Nanobody mutations against a Bifidobacterium aquikefiri SCP orthologue domain

The starting design, a 114-residue nanobody, had no well-defined position on its target, a bacterial SCP orthologue domain-containing protein from Bifidobacterium aquikefiri. All structures and binding outcomes here were computed, not measured.

Target sequence: MQQWAEGARRMLPAQAGEEERSRFVSPDLPRAVWAMSVRYSLYLLQLRAPGPGVEVRVAPWGAVKILDGPASDPHNLTPPDVIELEPDVWLRLACGITTWSEEKQAGHISAIGERDDLSRLLPLV

Starting nanobody: QVQLVESGGGLVQAEGSLRLSCLVSGDVDLLNLVGWYRQAPGKQREFVARINLFDIILYADSVRGRFTISKDNSKKTLYLQMGSLQPEDTAVYYCRLTFGRDYWGQGTQVTVSS

Numbering is sequential along each chain, not by an antibody scheme. Mutations were all in the nanobody, each variant being built on the running best.

The first variant had isoleucine in place of Val28 in CDR1, with threonine for Ile57 and isoleucine for Leu58 in CDR2, none of which had known contacts. The prediction flagged a possible affinity loss. The binder remained unplaced, leaving no structural explanation.

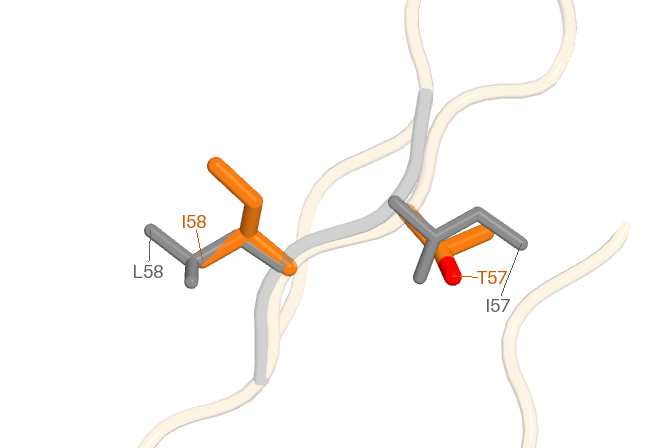
Leu58 to isoleucine and Ile57 to threonine, old binder overlaid on the new pose, with no target residue in range (throughout, old side chains are gray, new ones orange and target residues blue). Here and below, any dashes link polar atoms that lie close in one sampled model; the text goes by what most predictions agree on, which may be fewer bonds.

Glycine in place of Arg101, in CDR3, again changed a residue without known contacts. It produced tighter predicted binding and became the running best. The nanobody now had a defined pose, although Gly101 made no steady contact. Shedding a bulky side chain may have let the loop settle.

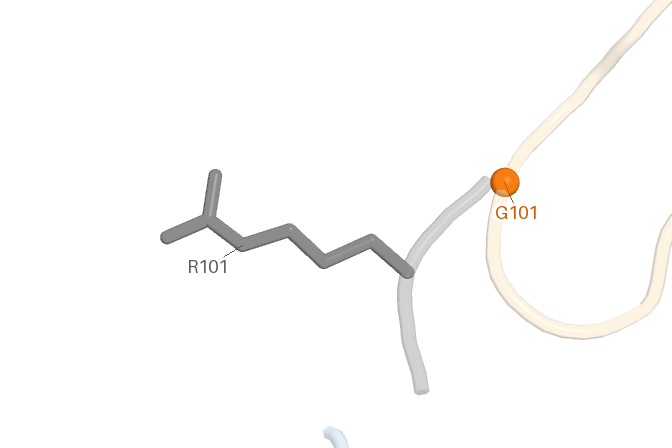
Arg101 to glycine, with no target residue near enough to draw.

Next came phenylalanine in place of Asn32, isoleucine for Leu33 and methionine for Asn52. Both asparagines had touched the target's terminal Val125, Asn52 also hydrogen bonding to its backbone and that of Cys95, while Leu33 lay against Pro123 through Val125. The modelled association seemed to deteriorate sharply. The pose became uncertain, perhaps partly because methionine cannot replace those hydrogen bonds.

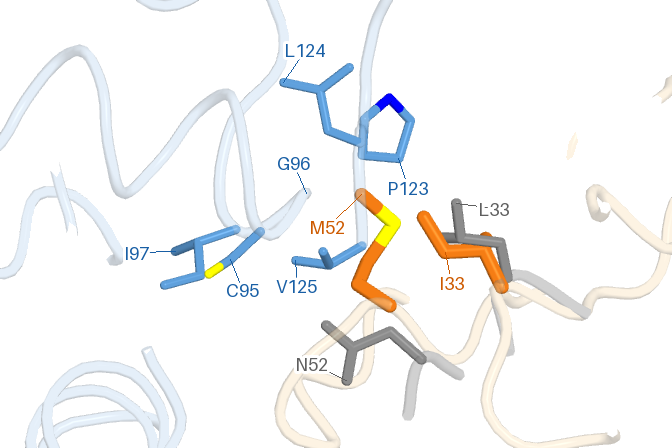
Leu33 to isoleucine and Asn52 to methionine, overlaid on the earlier pose beside target Cys95 to Ile97 and Pro123 to Val125.

Leucine in place of Phe54 removed a CDR2 ring that rested on the target's Met1, Gln2, Ala5 and Val125. Relative to the running best, this weakened the predicted association. No reliable pose remained, suggesting that a broad ring bridges the target's two ends better than leucine does.

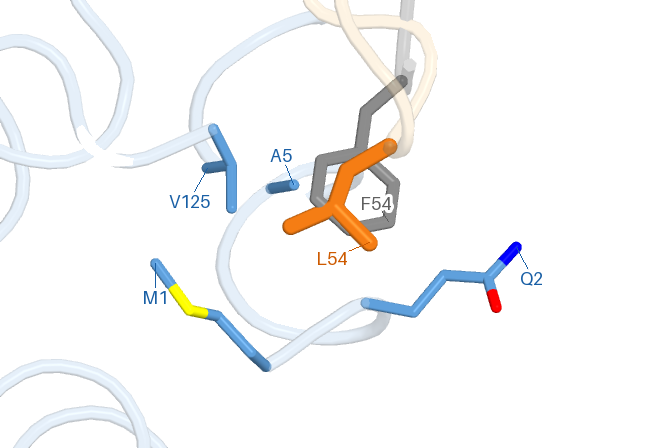
Phe54 to leucine, beside target Met1, Gln2, Ala5 and Val125.

Isoleucine in place of Asn32, the neighbor of target Val125, was paired with serine for Asp55, which grazed target Arg9. If both were adopted, the target was expected to be held far more weakly. The placement grew doubtful; isoleucine may fit poorly against the chain end, though Ser55 could share the blame.

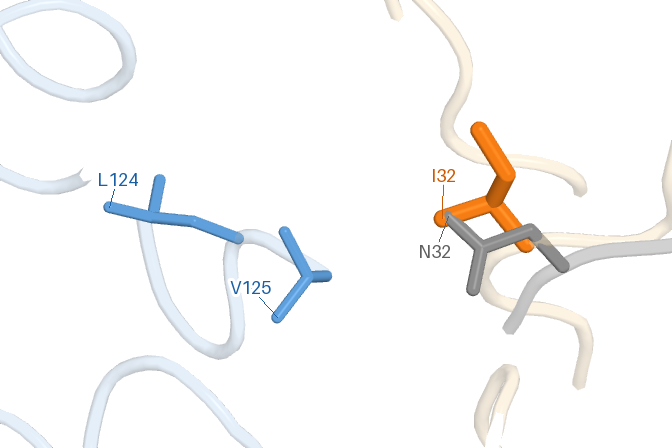
Asn32 to isoleucine, beside target Leu124 and Val125.

Another variant put valine in place of both Leu33 and Phe54, which flanked the target's tail, and isoleucine in place of Thr98, which brushed target Arg48. Swapped into the running best, these greatly impaired predicted binding. The binder lost its defined position, plausibly because valines reach too little of the hydrophobic surface.

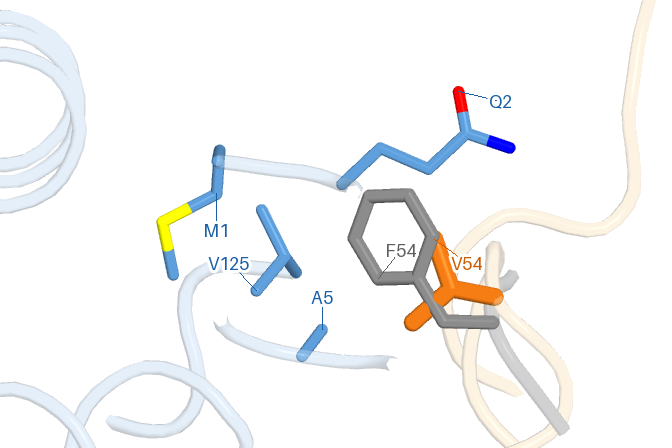
Phe54 to valine, beside target Met1, Gln2, Ala5 and Val125.

Asparagine in place of Arg50 came with valine for Phe99; the old residues had leaned on target Pro123 and skimmed Leu124, respectively. The prediction flagged a possible large affinity loss. No dependable pose emerged, and either shortened side chain might have left the tail unsupported.

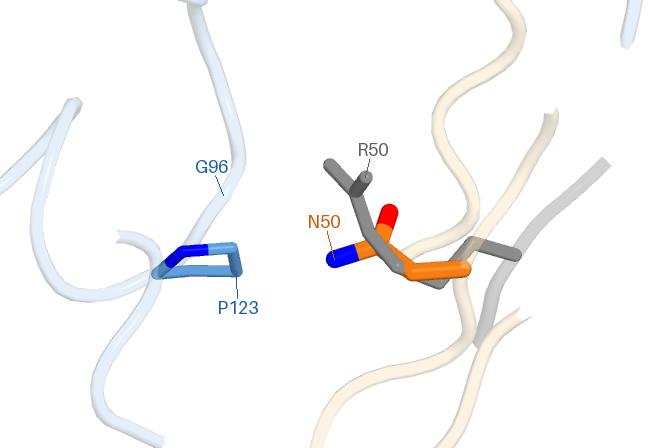
Arg50 to asparagine, beside target Gly96 and Pro123.

Methionine in place of Asp55 removed an acid at the fringe of target Arg9. It produced looser predicted binding than the running best. The pose was unresolved, but since serine here had also accompanied a loss, the negative charge may have mattered.

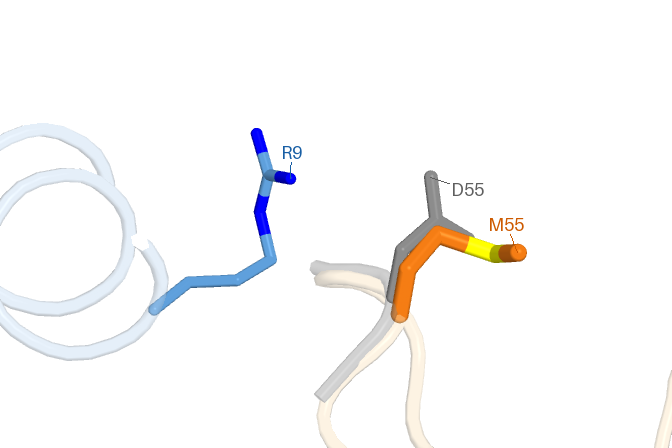
Asp55 to methionine, beside target Arg9.

Valine in place of Asn52 altered only the residue that hydrogen bonded to the target's backbone at Cys95 and Val125. The modelled association seemed to deteriorate severely. The binder could no longer be placed, probably because valine, like methionine, offers backbone groups no polar partner.

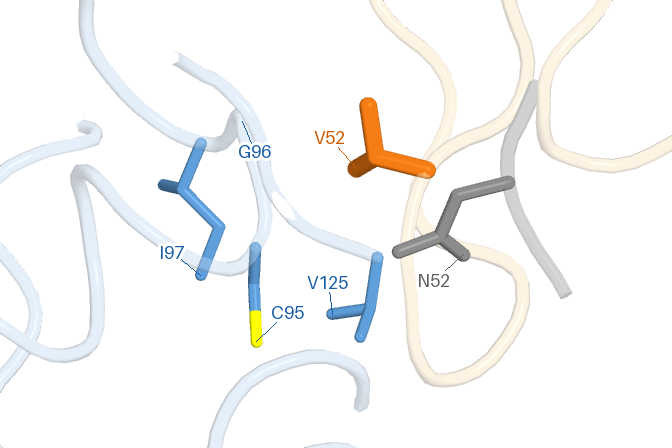
Asn52 to valine, overlaid on the earlier pose beside target Cys95 to Ile97 and Val125.

Asparagine in place of Tyr59 took a ring away from target Ala16. This left the predicted association essentially unaltered, and the running best stood. Asn59 found no lasting partner, so that packing apparently contributed little.

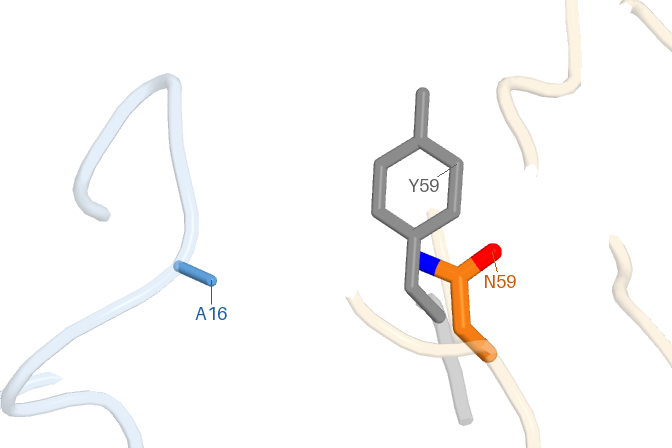
Tyr59 to asparagine, beside target Ala16.

Isoleucine in place of Leu58 was then combined with glutamine for Thr98. The leucine had only grazed target Arg23 and Gly96, and the threonine Arg48. With these, the target was expected to be held more tightly, and both were kept. Ile58 packed against target Ile97, Gln98 made no steady contact, and Asn52 lost its bond to Cys95. The hydrophobic pairing may explain the gain, though neither mutation was tested alone.

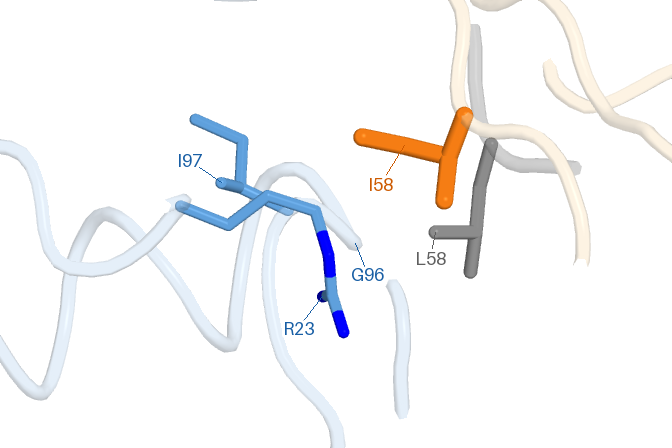
Leu58 to isoleucine, beside target Arg23, Gly96 and Ile97.

Histidine in place of Leu33, which lay on target Pro123 and Val125, came with phenylalanine for Ile56, which nestled against Ala5, Cys95 and Ile97. The pair badly impaired predicted binding. With no trustworthy pose, I can only infer that rings fitted one or both sites poorly.

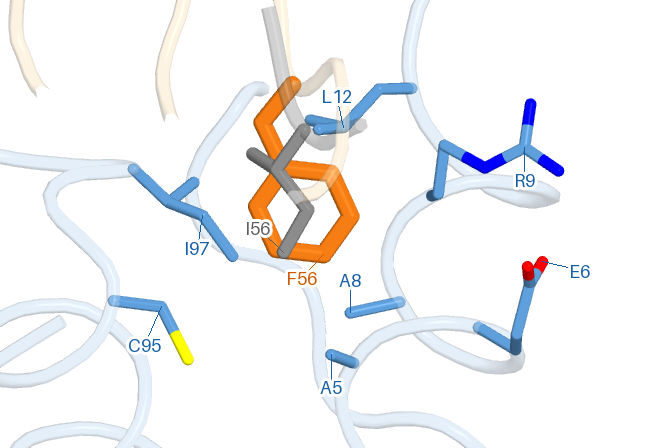
Ile56 to phenylalanine, among target Ala5, Glu6, Ala8, Arg9, Leu12, Cys95 and Ile97.

Tyrosine in place of that same Leu33 was tried with arginine for Gln98, which had no steady partner. The prediction flagged a possible steep drop in affinity. The pose again became uncertain. Every replacement of Leu33 had accompanied a large loss, hinting at a need for its shape, though always alongside other mutations.

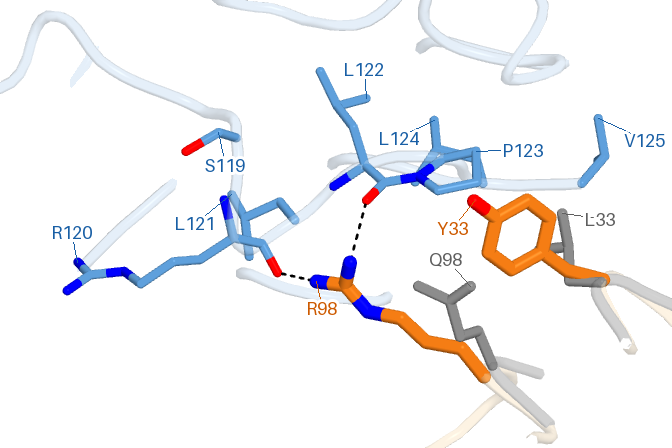
Leu33 to tyrosine and Gln98 to arginine, beside target Ser119 through Val125.

Leucine in place of Gly100 added bulk at a CDR3 position without steady contact. It produced looser predicted binding. The binder's placement became unclear, and the contacts do not say why.

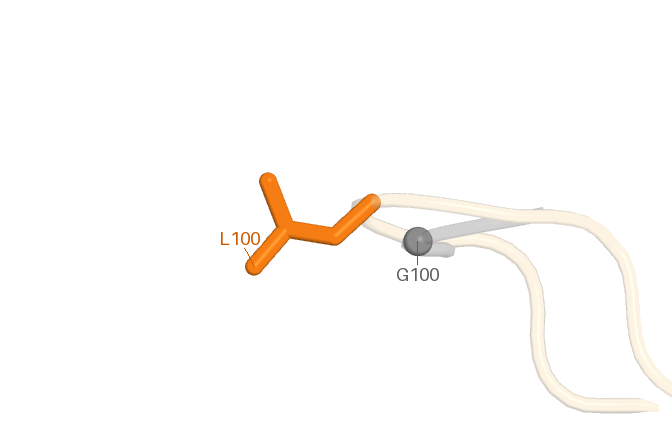
Gly100 to leucine, with no target residue near enough to draw.

Proline in place of Asn32 again changed the CDR1 residue lying against target Val125. The modelled association seemed to deteriorate greatly, and no clear pose survived. Like phenylalanine and isoleucine, proline lacks the side-chain amide that this spot may need.

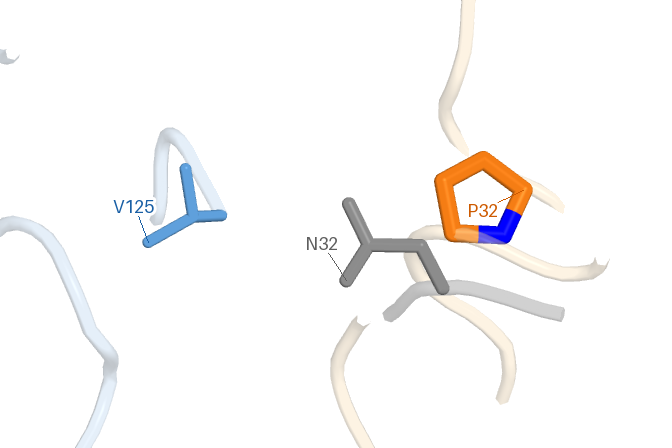
Asn32 to proline, beside target Val125.

Proline in place of Asp29 came with tyrosine for Leu53, neither old residue having touched the target consistently. Together they greatly strengthened the predicted association and were carried forward. The pose shifted, and Tyr53 packed on target Val125 as Leu33 and Asn52 let go of it. The binder's Phe47 reached target Glu18, while Arg50 moved its hydrogen bond from the Gly96 backbone to that of Ile97, coming near the like-charged Arg23. The new ring probably covered Val125 well, though Pro29, without contacts, may have helped by stiffening CDR1.

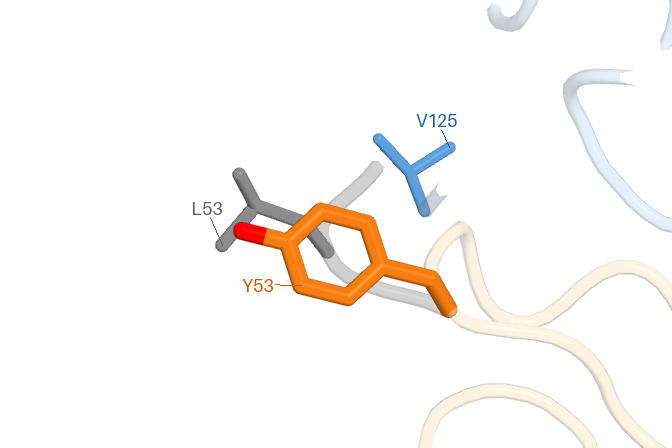
Leu53 to tyrosine, beside target Val125.

Aspartate in place of Leu30 changed another CDR1 residue with no steady contact. If it were adopted, the target was expected to be held more weakly. Asp30 found no partner either, so the effect was presumably indirect: Leu33 gained target Gly96, but Tyr59 lost a backbone hydrogen bond with Glu18, and Phe99 left Pro123.

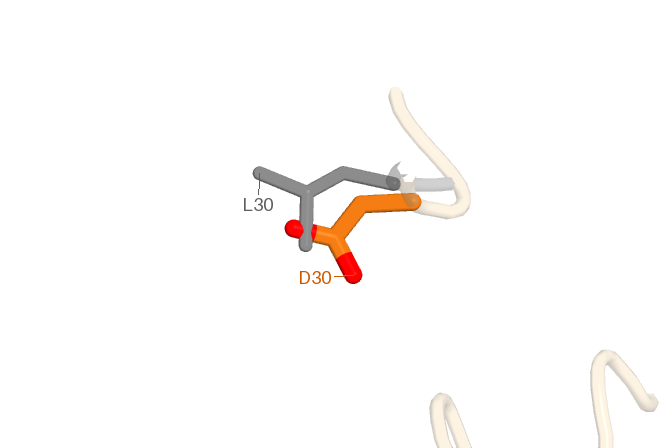
Leu30 to aspartate, with no target residue near enough to draw.

Leucine in place of Tyr53 and threonine for Gln98 restored original residues, alongside glutamate for Gly101. The tyrosine had covered target Val125, the glutamine had skimmed Pro123, and the glycine had no regular contact. The set severely impaired predicted binding. The pose was no longer dependable; uncovering Val125 or crowding position 101 could each account for that.

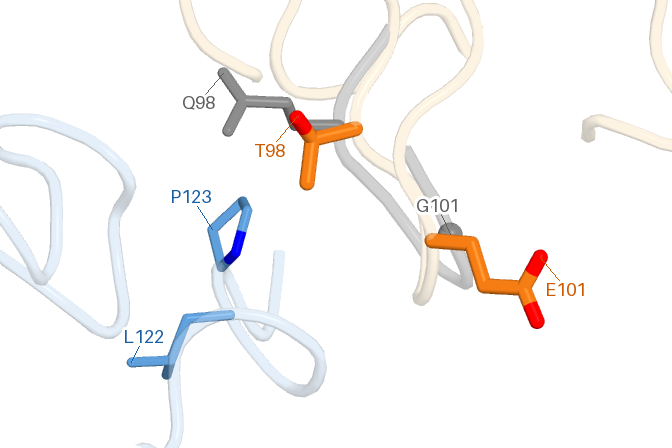
Gln98 to threonine and Gly101 to glutamate, overlaid on the earlier pose beside target Leu122 and Pro123.

Arginine in place of Leu30 was joined by tyrosine for Phe54 and leucine for Gly100. Leu30 lacked steady contacts, Phe54 rested on target Gln2, Ala5, Cys95 and Val125, and Gly100 now just brushed Arg48. The prediction flagged a possible affinity gain, and all three were kept. Tyr54 preserved the ring's packing and hydrogen bonded through its own backbone to target Arg9, Leu100 packed on Arg48, and Arg30 stayed unengaged. Leu33 gained target Gly96 and Ile58 gained Leu12, while Phe47 left Glu18 and Tyr59 left Gln15 and Ala16. Leu100, unfavorable alone earlier, may have suited the shifted pose, but the credit cannot be divided.

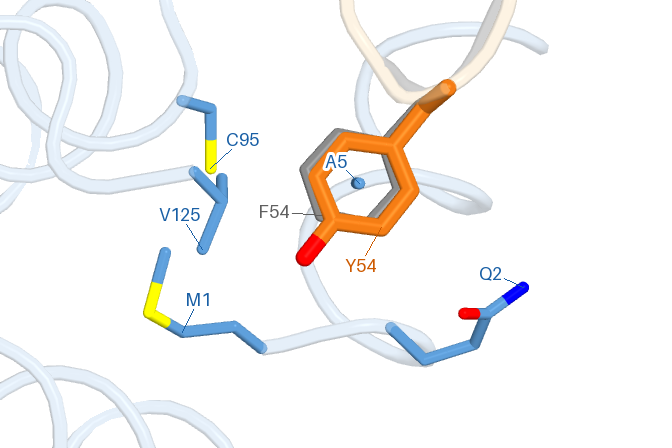
Phe54 to tyrosine, beside target Met1, Gln2, Ala5, Cys95 and Val125.

That variant was the best overall, with a confidently modelled interface and far better predicted binding than the start. It carried Pro29, Arg30, Tyr53, Tyr54, Ile58, Gln98, Leu100 and Gly101.

Final nanobody: QVQLVESGGGLVQAEGSLRLSCLVSGDVPRLNLVGWYRQAPGKQREFVARINYYDIIIYADSVRGRFTISKDNSKKTLYLQMGSLQPEDTAVYYCRLQFLGDYWGQGTQVTVSS

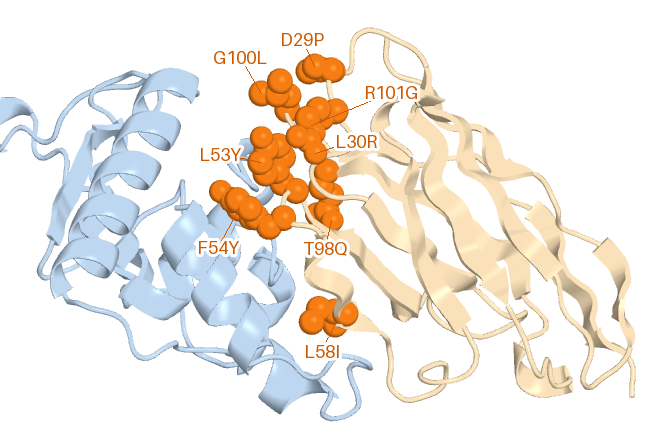
The final complex, target pale blue and binder pale orange, with side chains that differ from the start as orange spheres.

The predictions favor a binder that covers the patch where the target's first helix, Cys95 to Ile97 loop and tail meet. That means aromatic rings at binder positions 53, 54 and 99 around target Val125, leucine at 33 against Gly96 and Pro123, and isoleucines at 56 and 58 against Ile97 and Leu12. Exposed target backbone calls for polar partners: in the final model, Asn32 bonded to Val125, Asn52 to Cys95 and Arg50 to Ile97, with Arg50 also forming a salt bridge to Glu102. Like charges persisted between binder Arg50 and target Arg23, and between binder Asp61 and target Glu19, so not every contact need be helpful.

The predictions also favor glycine at 101 and aspartate at 55, while leucine at 100 appears to depend on context. They argue against nonpolar replacements for Asn32 or Asn52, an aliphatic residue at 54 and aspartate at 30, and, less certainly, against changing Leu33 or enlarging Ile56.